# Designing a minibinder for a Desulfovibrio Hpt domain-containing protein

The target, an Hpt domain-containing protein from Desulfovibrio: MHEPITTAWMEEMTVKRPALVARMFAVFLEEEPKRLEAVRKALADGDAETLRFLAHSLKGASAALGAEILRGHCLALEQAAGSGDLTTAPACLLDLERELDRVFGFMRGHLDRAATA

The starting minibinder: MRSPITDGEVQKALKKVRELAENGQYEEAVRYIAEFYDYYESLLEGYGDREKRYLKRVITRLIRLLFSF

Modelled complex:
Amino acid sequence: MHEPITTAWMEEMTVKRPALVARMFAVFLEEEPKRLEAVRKALADGDAETLRFLAHSLKGASAALGAEILRGHCLALEQAAGSGDLTTAPACLLDLERELDRVFGFMRGHLDRAATA
Amino acid sequence: MRSPITDGEVQKALKKVRELAENGQYEEAVRYIAEFYDYYESLLEGYGDREKRYLKRVITRLIRLLFSF
Repeated sequence: MHEPITTAWMEEMTVKRPALVARMFAVFLEEEPKRLEAVRKALADGDAETLRFLAHSLKGASAALGAEILRGHCLALEQAAGSGDLTTAPACLLDLERELDRVFGFMRGHLDRAATA
Repeated sequence: MRSPITDGEVQKALKKVRELAENGQYEEAVRYIAEFYDYYESLLEGYGDREKRYLKRVITRLIRLLFSF
């Protein structure tokens, strides 16, 4: 099982620019739970356009952080919403939620270690 | 001592991050934010907590903008 944030450039940033990485993680941990709740609501409402938009935004945030596994699940959800195929979207969301939890745990662990240094 | 971080520089940074993010250039956007942070952190040596907190707020604004795309 690969770590949630696996790109070489993000690993390099963690070493070279720890204050920036810590800030990026803090913003992600603050904002993306709100976005996930909005995703859940859009799916429950059958609102494919909003679902597509929210999945796209989370995909962008994932890309910025080098969270490639999460990015892949966001892309799958975005594609399901864009095609109007809301029968596959719940499974995509489940995969996305599981990976997002791993990302959150990774980020919180990082911030806890940075706070005790 | 006057803050070296002007509103004009902040607006310029916001425009650049928006441009990069709209083009899908997320790695480049993060590098830009990192260079902005390094540059102003260096210039704020000798400044007080107020100026350093302002820099953090600007960095947070840039990151939030980046995550909006």

Nothing here rests on measurement; every structure and every effect on binding is a computed prediction.

## Trial 1: Y26R

Is predicted binding to the target worse or better with Y26R than with the template, the best design so far?

Neither; it is about the same. Tyr26, in the binder's second helix, lies against the target's Gly60, Ala63 and Ala64. Arginine gives up Ala63 but keeps the other contacts and hydrogen-bonds to the Gly60 backbone. Its long side chain can apparently cover these small residues about as well as a ring. The starting design remains the template.

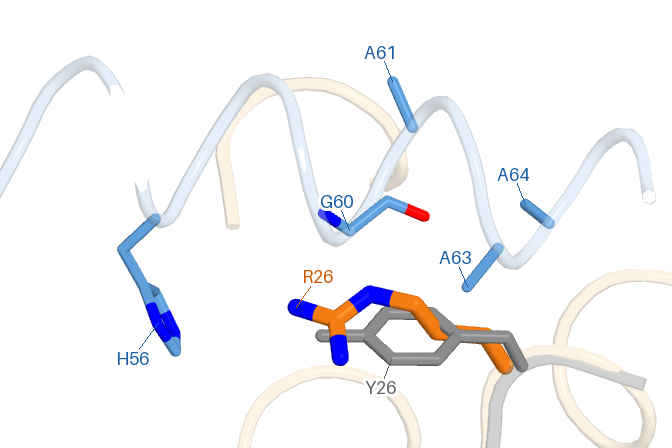
Y26R beside the target's Gly60, Ala63 and Ala64, with the old side chain in gray, the new one in orange and target residues in blue. In every panel, a dashed line is a polar contact in that particular model; the text counts only contacts that most of the models share.

## Trial 2: Y37F

Does Y37F cost us anything in predicted binding?

No, binding holds. Further along the second helix, Tyr37 rests on the target's Ala19 and Leu20, and phenylalanine does likewise. The two differ only by a hydroxyl group, which seems to add little at this nonpolar patch. With nothing gained, the template keeps tyrosine.

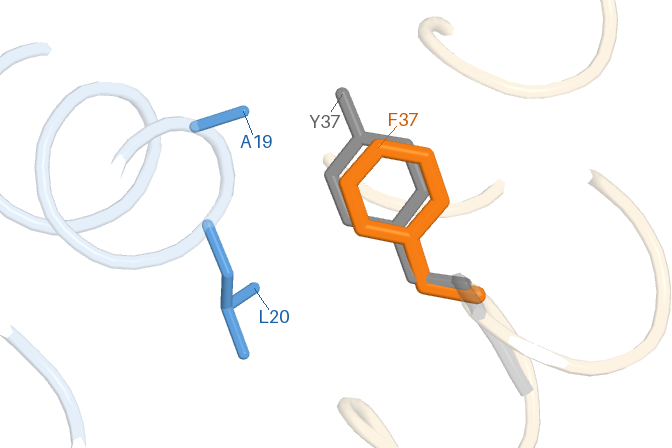
Y37F with Ala19 and Leu20 of the target.

## Trial 3: F67W

True or false: the F67W variant is predicted to bind less tightly than the template.

True, and by a large margin. Phe67, in the binder's third helix, nestles among the target's Val27, Phe28, Ala61, Ala64 and Leu65, while its backbone hydrogen-bonds to Arg35. Tryptophan keeps most of this, exchanging Ala64 for Met24, and the binder's Tyr37 slips off the target's Ala19. Such modest shifts hardly account for the size of the loss, but the larger ring may fit this hydrophobic pocket poorly. Phenylalanine stays.

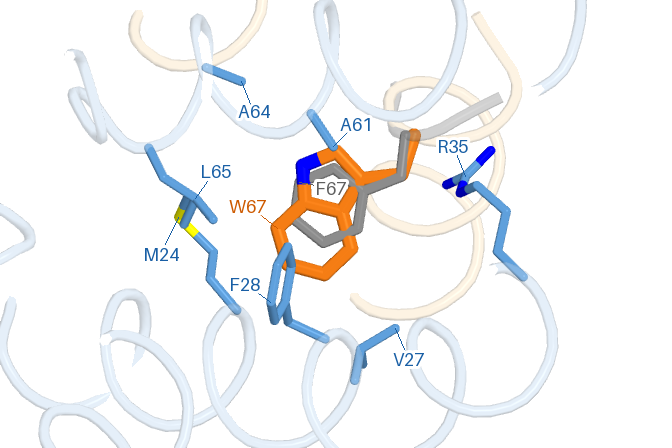
F67W among the target's Met24, Val27, Phe28, Ala61, Ala64 and Leu65.

## Trial 4: L66F

Evaluate the effect of L66F on the binder's predicted affinity for the target.

Affinity decreases. Leucine and phenylalanine both touch the target's Ala64 from the third helix, so the difference shows elsewhere. The binder's Tyr26 loses the target's Ala63 and Ala64, and its Tyr37 loses Ala19. New contacts from the binder's Thr60 and Arg64 to the target's Arg23 and Val27, respectively, do not compensate. The bulkier ring may crowd Tyr26 away from the alanines, and the change is dropped.

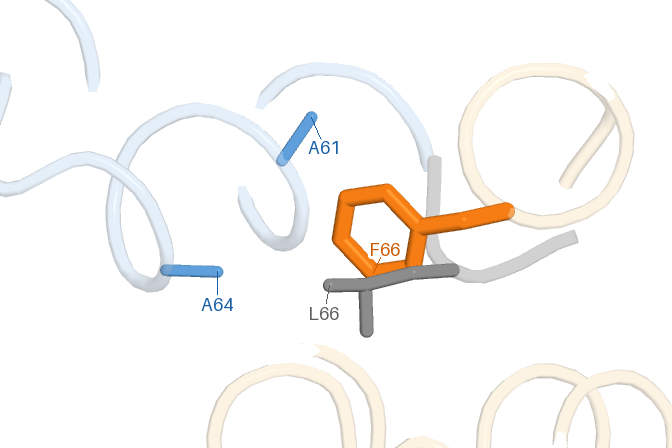
L66F near Ala61 and Ala64 of the target.

## Trial 5: E27Q

Explain what E27Q does to the binder's predicted binding.

It enhances binding. Glu27, in the second helix, leans on the target's Trp9. Glutamine instead hydrogen-bonds to the backbone of the target's Ala63 and Ala64, and the binder's Phe67 picks up the target's Met24. An amide can donate hydrogen bonds to backbone carbonyls, whereas a charged carboxylate cannot and may be repelled by them. The gain could come from the new bonds or simply from shedding the negative charge. This variant becomes the template.

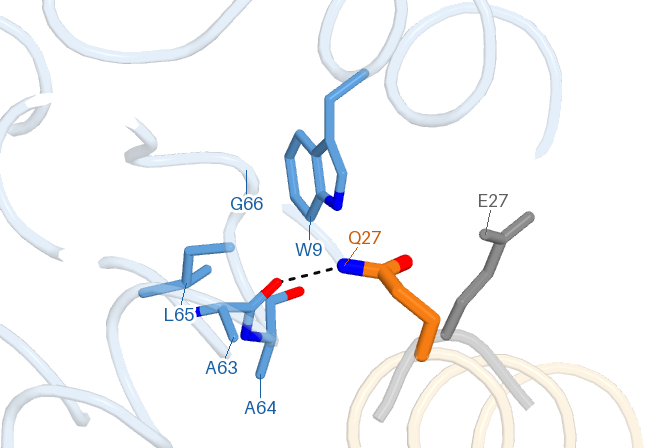
E27Q with the target's Trp9, Ala63 and Ala64.

## Trial 6: Y26Q

Is binding expected to be worse or better with Y26Q?

Neither; it is essentially unchanged. Glutamine covers the same target residues as tyrosine: Gly60, Ala63 and Ala64. As with arginine, a flexible polar side chain stands in for the ring, which suggests that this surface has no special need for an aromatic partner. The template still carries E27Q alone.

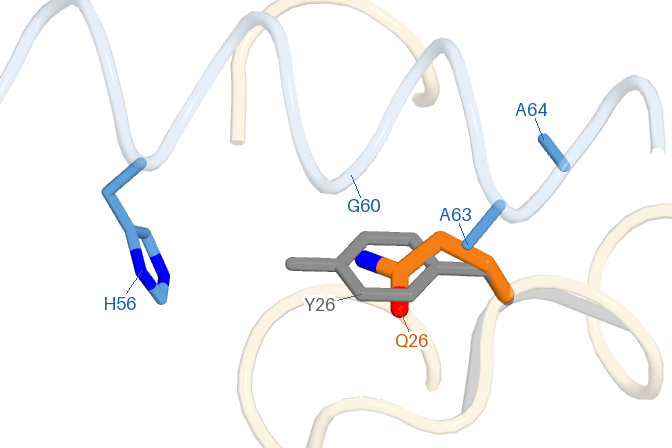
Y26Q alongside the target's Gly60, Ala63 and Ala64.

## Trial 7: I63K

Does I63K cost us anything in modelled binding?

Yes, a great deal. Ile63, in the third helix, sits against the target's Arg23, Met24 and Val27. With lysine, the binder cannot be placed reliably on the target, so there are no new contacts to interpret. A likely reason is that a positive charge is unwelcome both against nonpolar methionine and valine and next to an arginine. Isoleucine is retained.

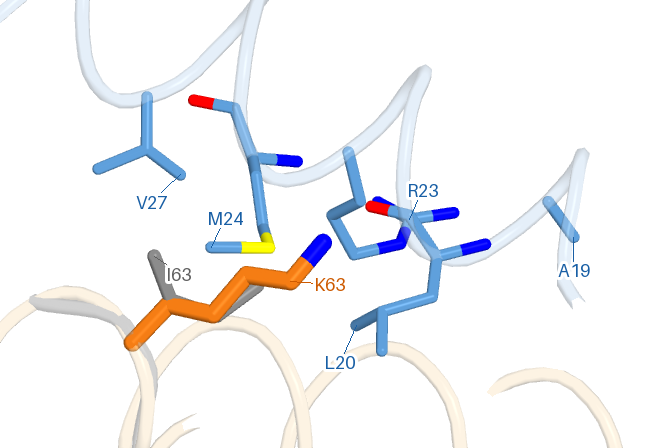
I63K, overlaid on the earlier design's pose, with the target's Arg23, Met24 and Val27.

## Trial 8: Y26E

True or false: the Y26E variant is expected to bind less tightly than the template.

False; binding is roughly equal. Glutamate lies on the target's Gly60, Ala63 and Ala64 just as tyrosine does, although the binder's Phe67 lets go of the target's Met24. Position 26 has now accepted positive, neutral and negative side chains, perhaps because each can lay its carbon stem on the target and leave its tip in water. The template is unaltered.

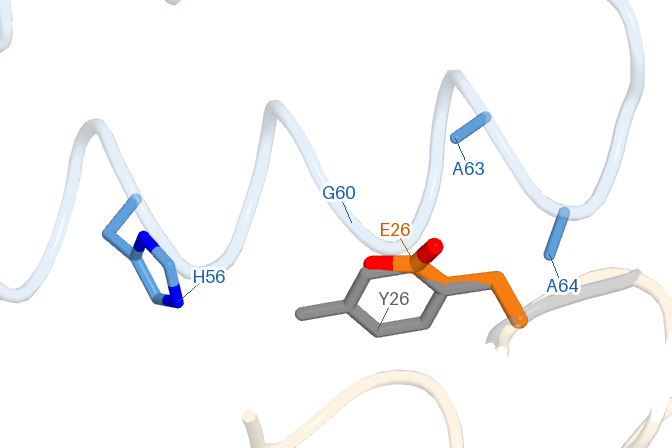
Y26E next to Gly60, Ala63 and Ala64 of the target.

## Trial 9: T60D

Evaluate the effect of T60D on computed affinity.

There is no discernible effect. In the template, Thr60 of the third helix hydrogen-bonds to the target's Arg23. Aspartate turns this into a salt bridge and also touches the target's Val27. Pairing charges means stripping water from both, which may cancel the benefit of replacing an existing hydrogen bond. Threonine stays.

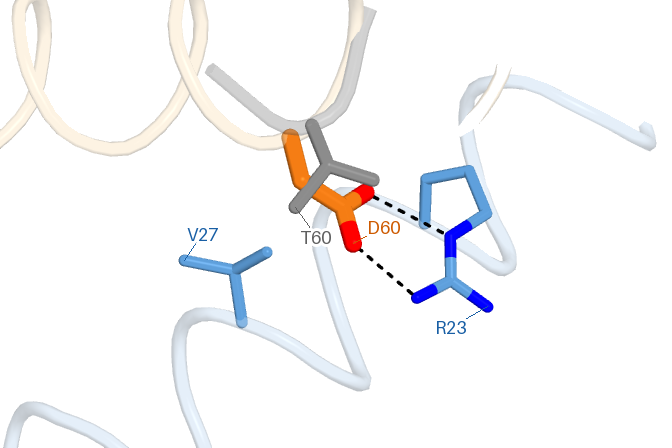
T60D with the target's Arg23 and Val27.

## Trial 10: K56E

Explain what K56E does to predicted binding.

It leaves binding about where it was. Lys56, a turn earlier in the third helix, touches the target's Arg23, bringing like charges close together. Glutamate keeps the contact and forms a salt bridge. That looks favorable on paper, but water may screen these charges enough that neither repulsion nor attraction counts for much. The change is not carried forward.

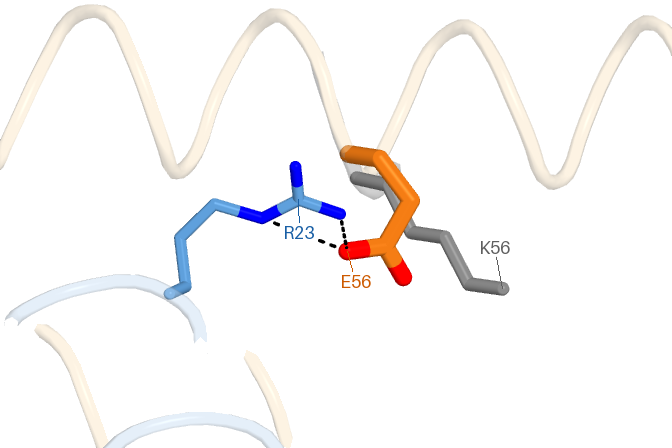
K56E beside the target's Arg23.

## Trial 11: K56Q

Is modelled binding worse or better with K56Q?

Neither; it stays level. Glutamine removes the lysine's positive charge, remains against the target's Arg23 and hydrogen-bonds to it. Since lysine, glutamate and glutamine all fare alike, charge at binder position 56 appears to matter little. The template keeps lysine.

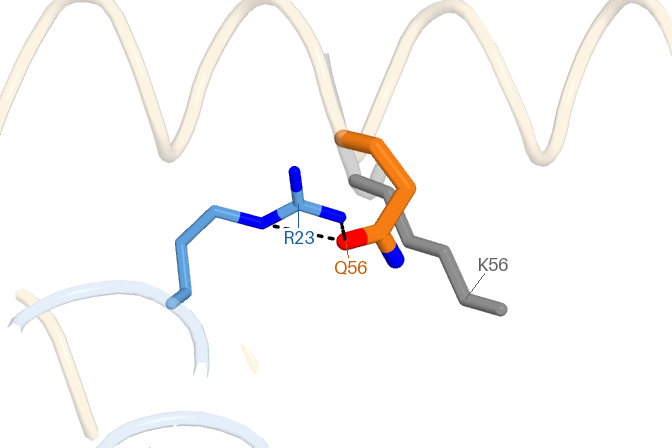
K56Q with Arg23 of the target.

## Trial 12: I59Q

Does I59Q cost us anything in expected binding?

No, binding holds. Ile59, in the third helix, rests against the target's Arg23; glutamine hydrogen-bonds to that arginine and reaches Leu20. Elsewhere, the binder's Gln27 and Val30 gain the target's Trp9, and its Ile63 gains Leu20. In exchange, the binder's Tyr37 leaves the target's Ala19 and Leu20, and Gln27 loses its bond to Ala64. The gains and losses seem to balance, and the template stands.

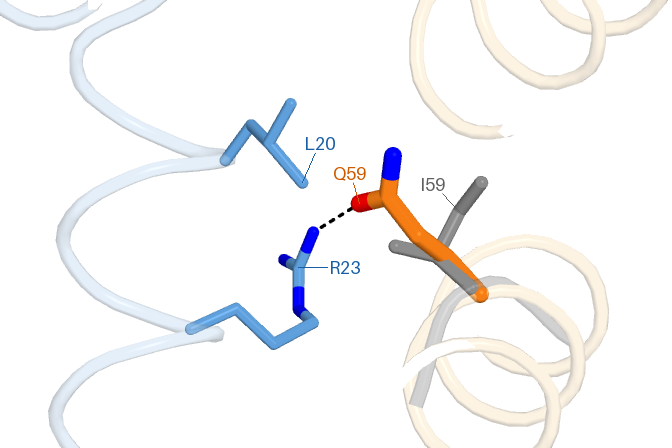
I59Q near the target's Leu20 and Arg23.

## Trial 13: V30A

True or false: the V30A variant is predicted to bind less tightly than the template.

True, it binds less tightly. Val30, in the second helix, touches the target's Met24 and Ala64 in the template. Alanine reaches neither and meets the target's Trp9 instead, as do the binder's Gln27 and Arg31. Gln27 also loses its bond to Ala64, and the binder's Tyr37 parts from the target's Ala19 and Leu20. Those last losses are tolerated with I59Q, so the likelier cause is the nonpolar space left unfilled by the smaller side chain. Valine stays.

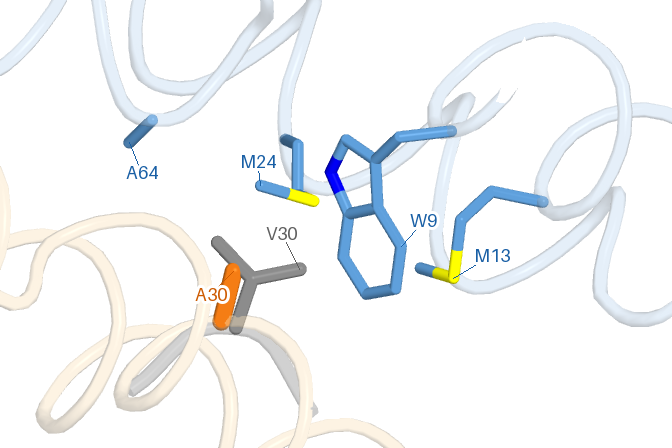
V30A with the target's Trp9, Met24 and Ala64.

## Trial 14: F69V

Evaluate the effect of F69V on predicted affinity.

Affinity increases. Residue 69 ends the binder, just beyond the third helix, and only grazes the target's His56 and Ser57, whether it is phenylalanine or valine. The contacts do not explain the gain, though a smaller side chain may be easier to accommodate at this polar edge. The template now carries both E27Q and F69V.

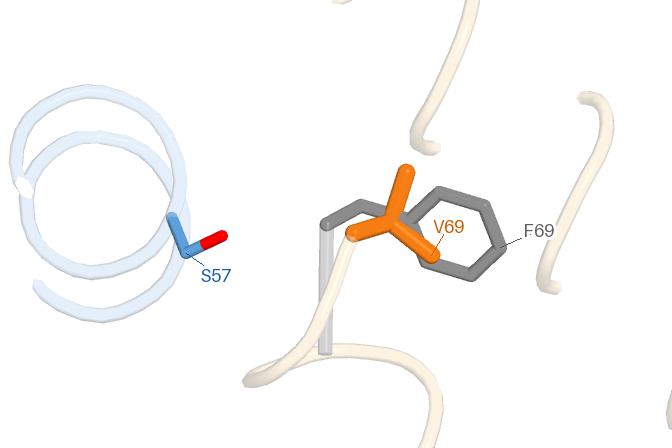
F69V near Ser57 of the target.

## Trial 15: Q27R

Explain what Q27R does to computed binding.

It makes no real difference. Arginine gives up glutamine's hydrogen bonds to the backbone of the target's Ala63 and Ala64 and lies on Trp9, whose aromatic ring is a suitable partner for a positive charge. The binder's Val30 also gains Trp9, while its Leu66 loses Ala64. The backbone bonds thus appear replaceable, but with no improvement the template keeps glutamine.

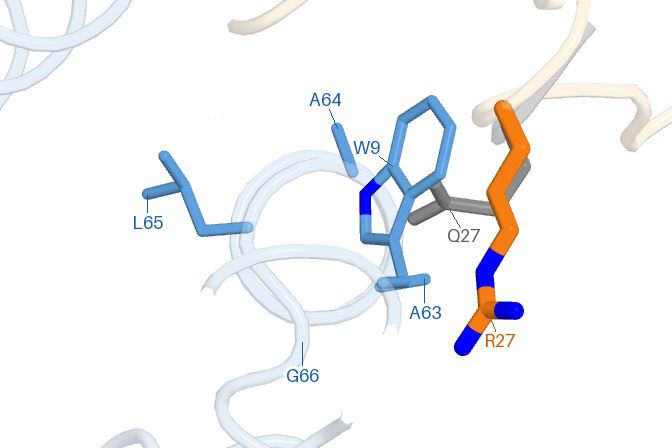
Q27R among the target's Trp9, Ala63 and Ala64.

## Trial 16: F67L

Is predicted binding worse or better with F67L?

Worse. Leucine keeps the target's Val27, Phe28 and Ala61, along with the backbone hydrogen bond to Arg35, but falls short of Met24 and Leu65. A new contact between the binder's Val30 and the target's Met13 does not make up for it. With both a larger and a smaller hydrophobic residue faring worse, the pocket seems well matched to phenylalanine, which remains in place.

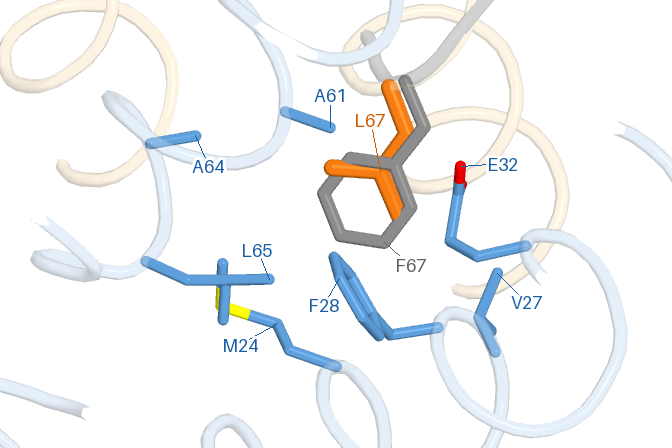
F67L surrounded by the target's Met24, Val27, Phe28, Ala61 and Leu65.

## Trial 17: Q27L

Does Q27L cost us anything in predicted binding?

No, binding holds. Leucine touches the target's Ala64, and its side chain cannot form glutamine's hydrogen bonds to the Ala63 and Ala64 backbone. Glutamine, arginine and leucine therefore perform alike despite their different contacts. This suggests that E27Q helps mainly by removing the negative charge, although other contacts could be compensating for the lost bonds. The template keeps glutamine.

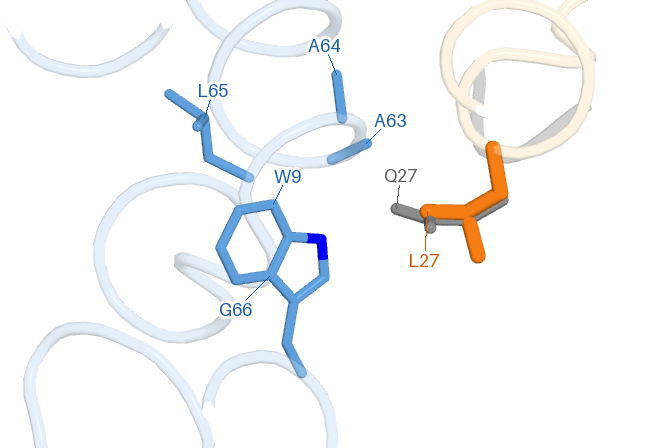
Q27L with Trp9, Ala63 and Ala64 of the target.

## What the target wants from a binder

The best design carries E27Q and F69V. It has a confidently modelled interface and is predicted to bind far better than the starting design.

Its sequence: MRSPITDGEVQKALKKVRELAENGQYQEAVRYIAEFYDYYESLLEGYGDREKRYLKRVITRLIRLLFSV

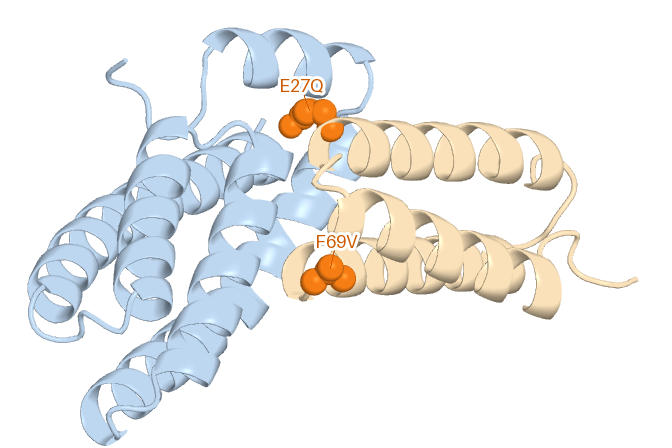
The whole final complex, with the target in pale blue, the binder in pale orange and the side chains changed by E27Q and F69V as orange spheres.

The predictions favor a closely fitted hydrophobic core, supplied by the binder's second and third helices. Phe67 fills the pocket formed by the target's Met24, Val27, Phe28, Ala61 and Leu65. The binder's Ile63 covers the target's Met24 and Val27, its Val30 spans Met24 and Ala64, and its Leu66 rests on Ala64. Side chains to avoid are tryptophan or leucine at binder position 67, lysine at 63, alanine at 30 and phenylalanine at 66.

Around that core, the predictions favor glutamine over glutamate at binder position 27, with arginine and leucine serving about as well as glutamine, and valine over phenylalanine at 69. Position 26 accepts long side chains of any charge, and 37 takes either tyrosine or phenylalanine. New hydrogen bonds or salt bridges to the target's Arg23 from binder positions 56, 59 and 60 bring no clear predicted gain. The salt bridges from the binder's Asp38 and Arg64 to the target's Arg17 and Glu31, respectively, are present in the final design, but no trial tests their worth.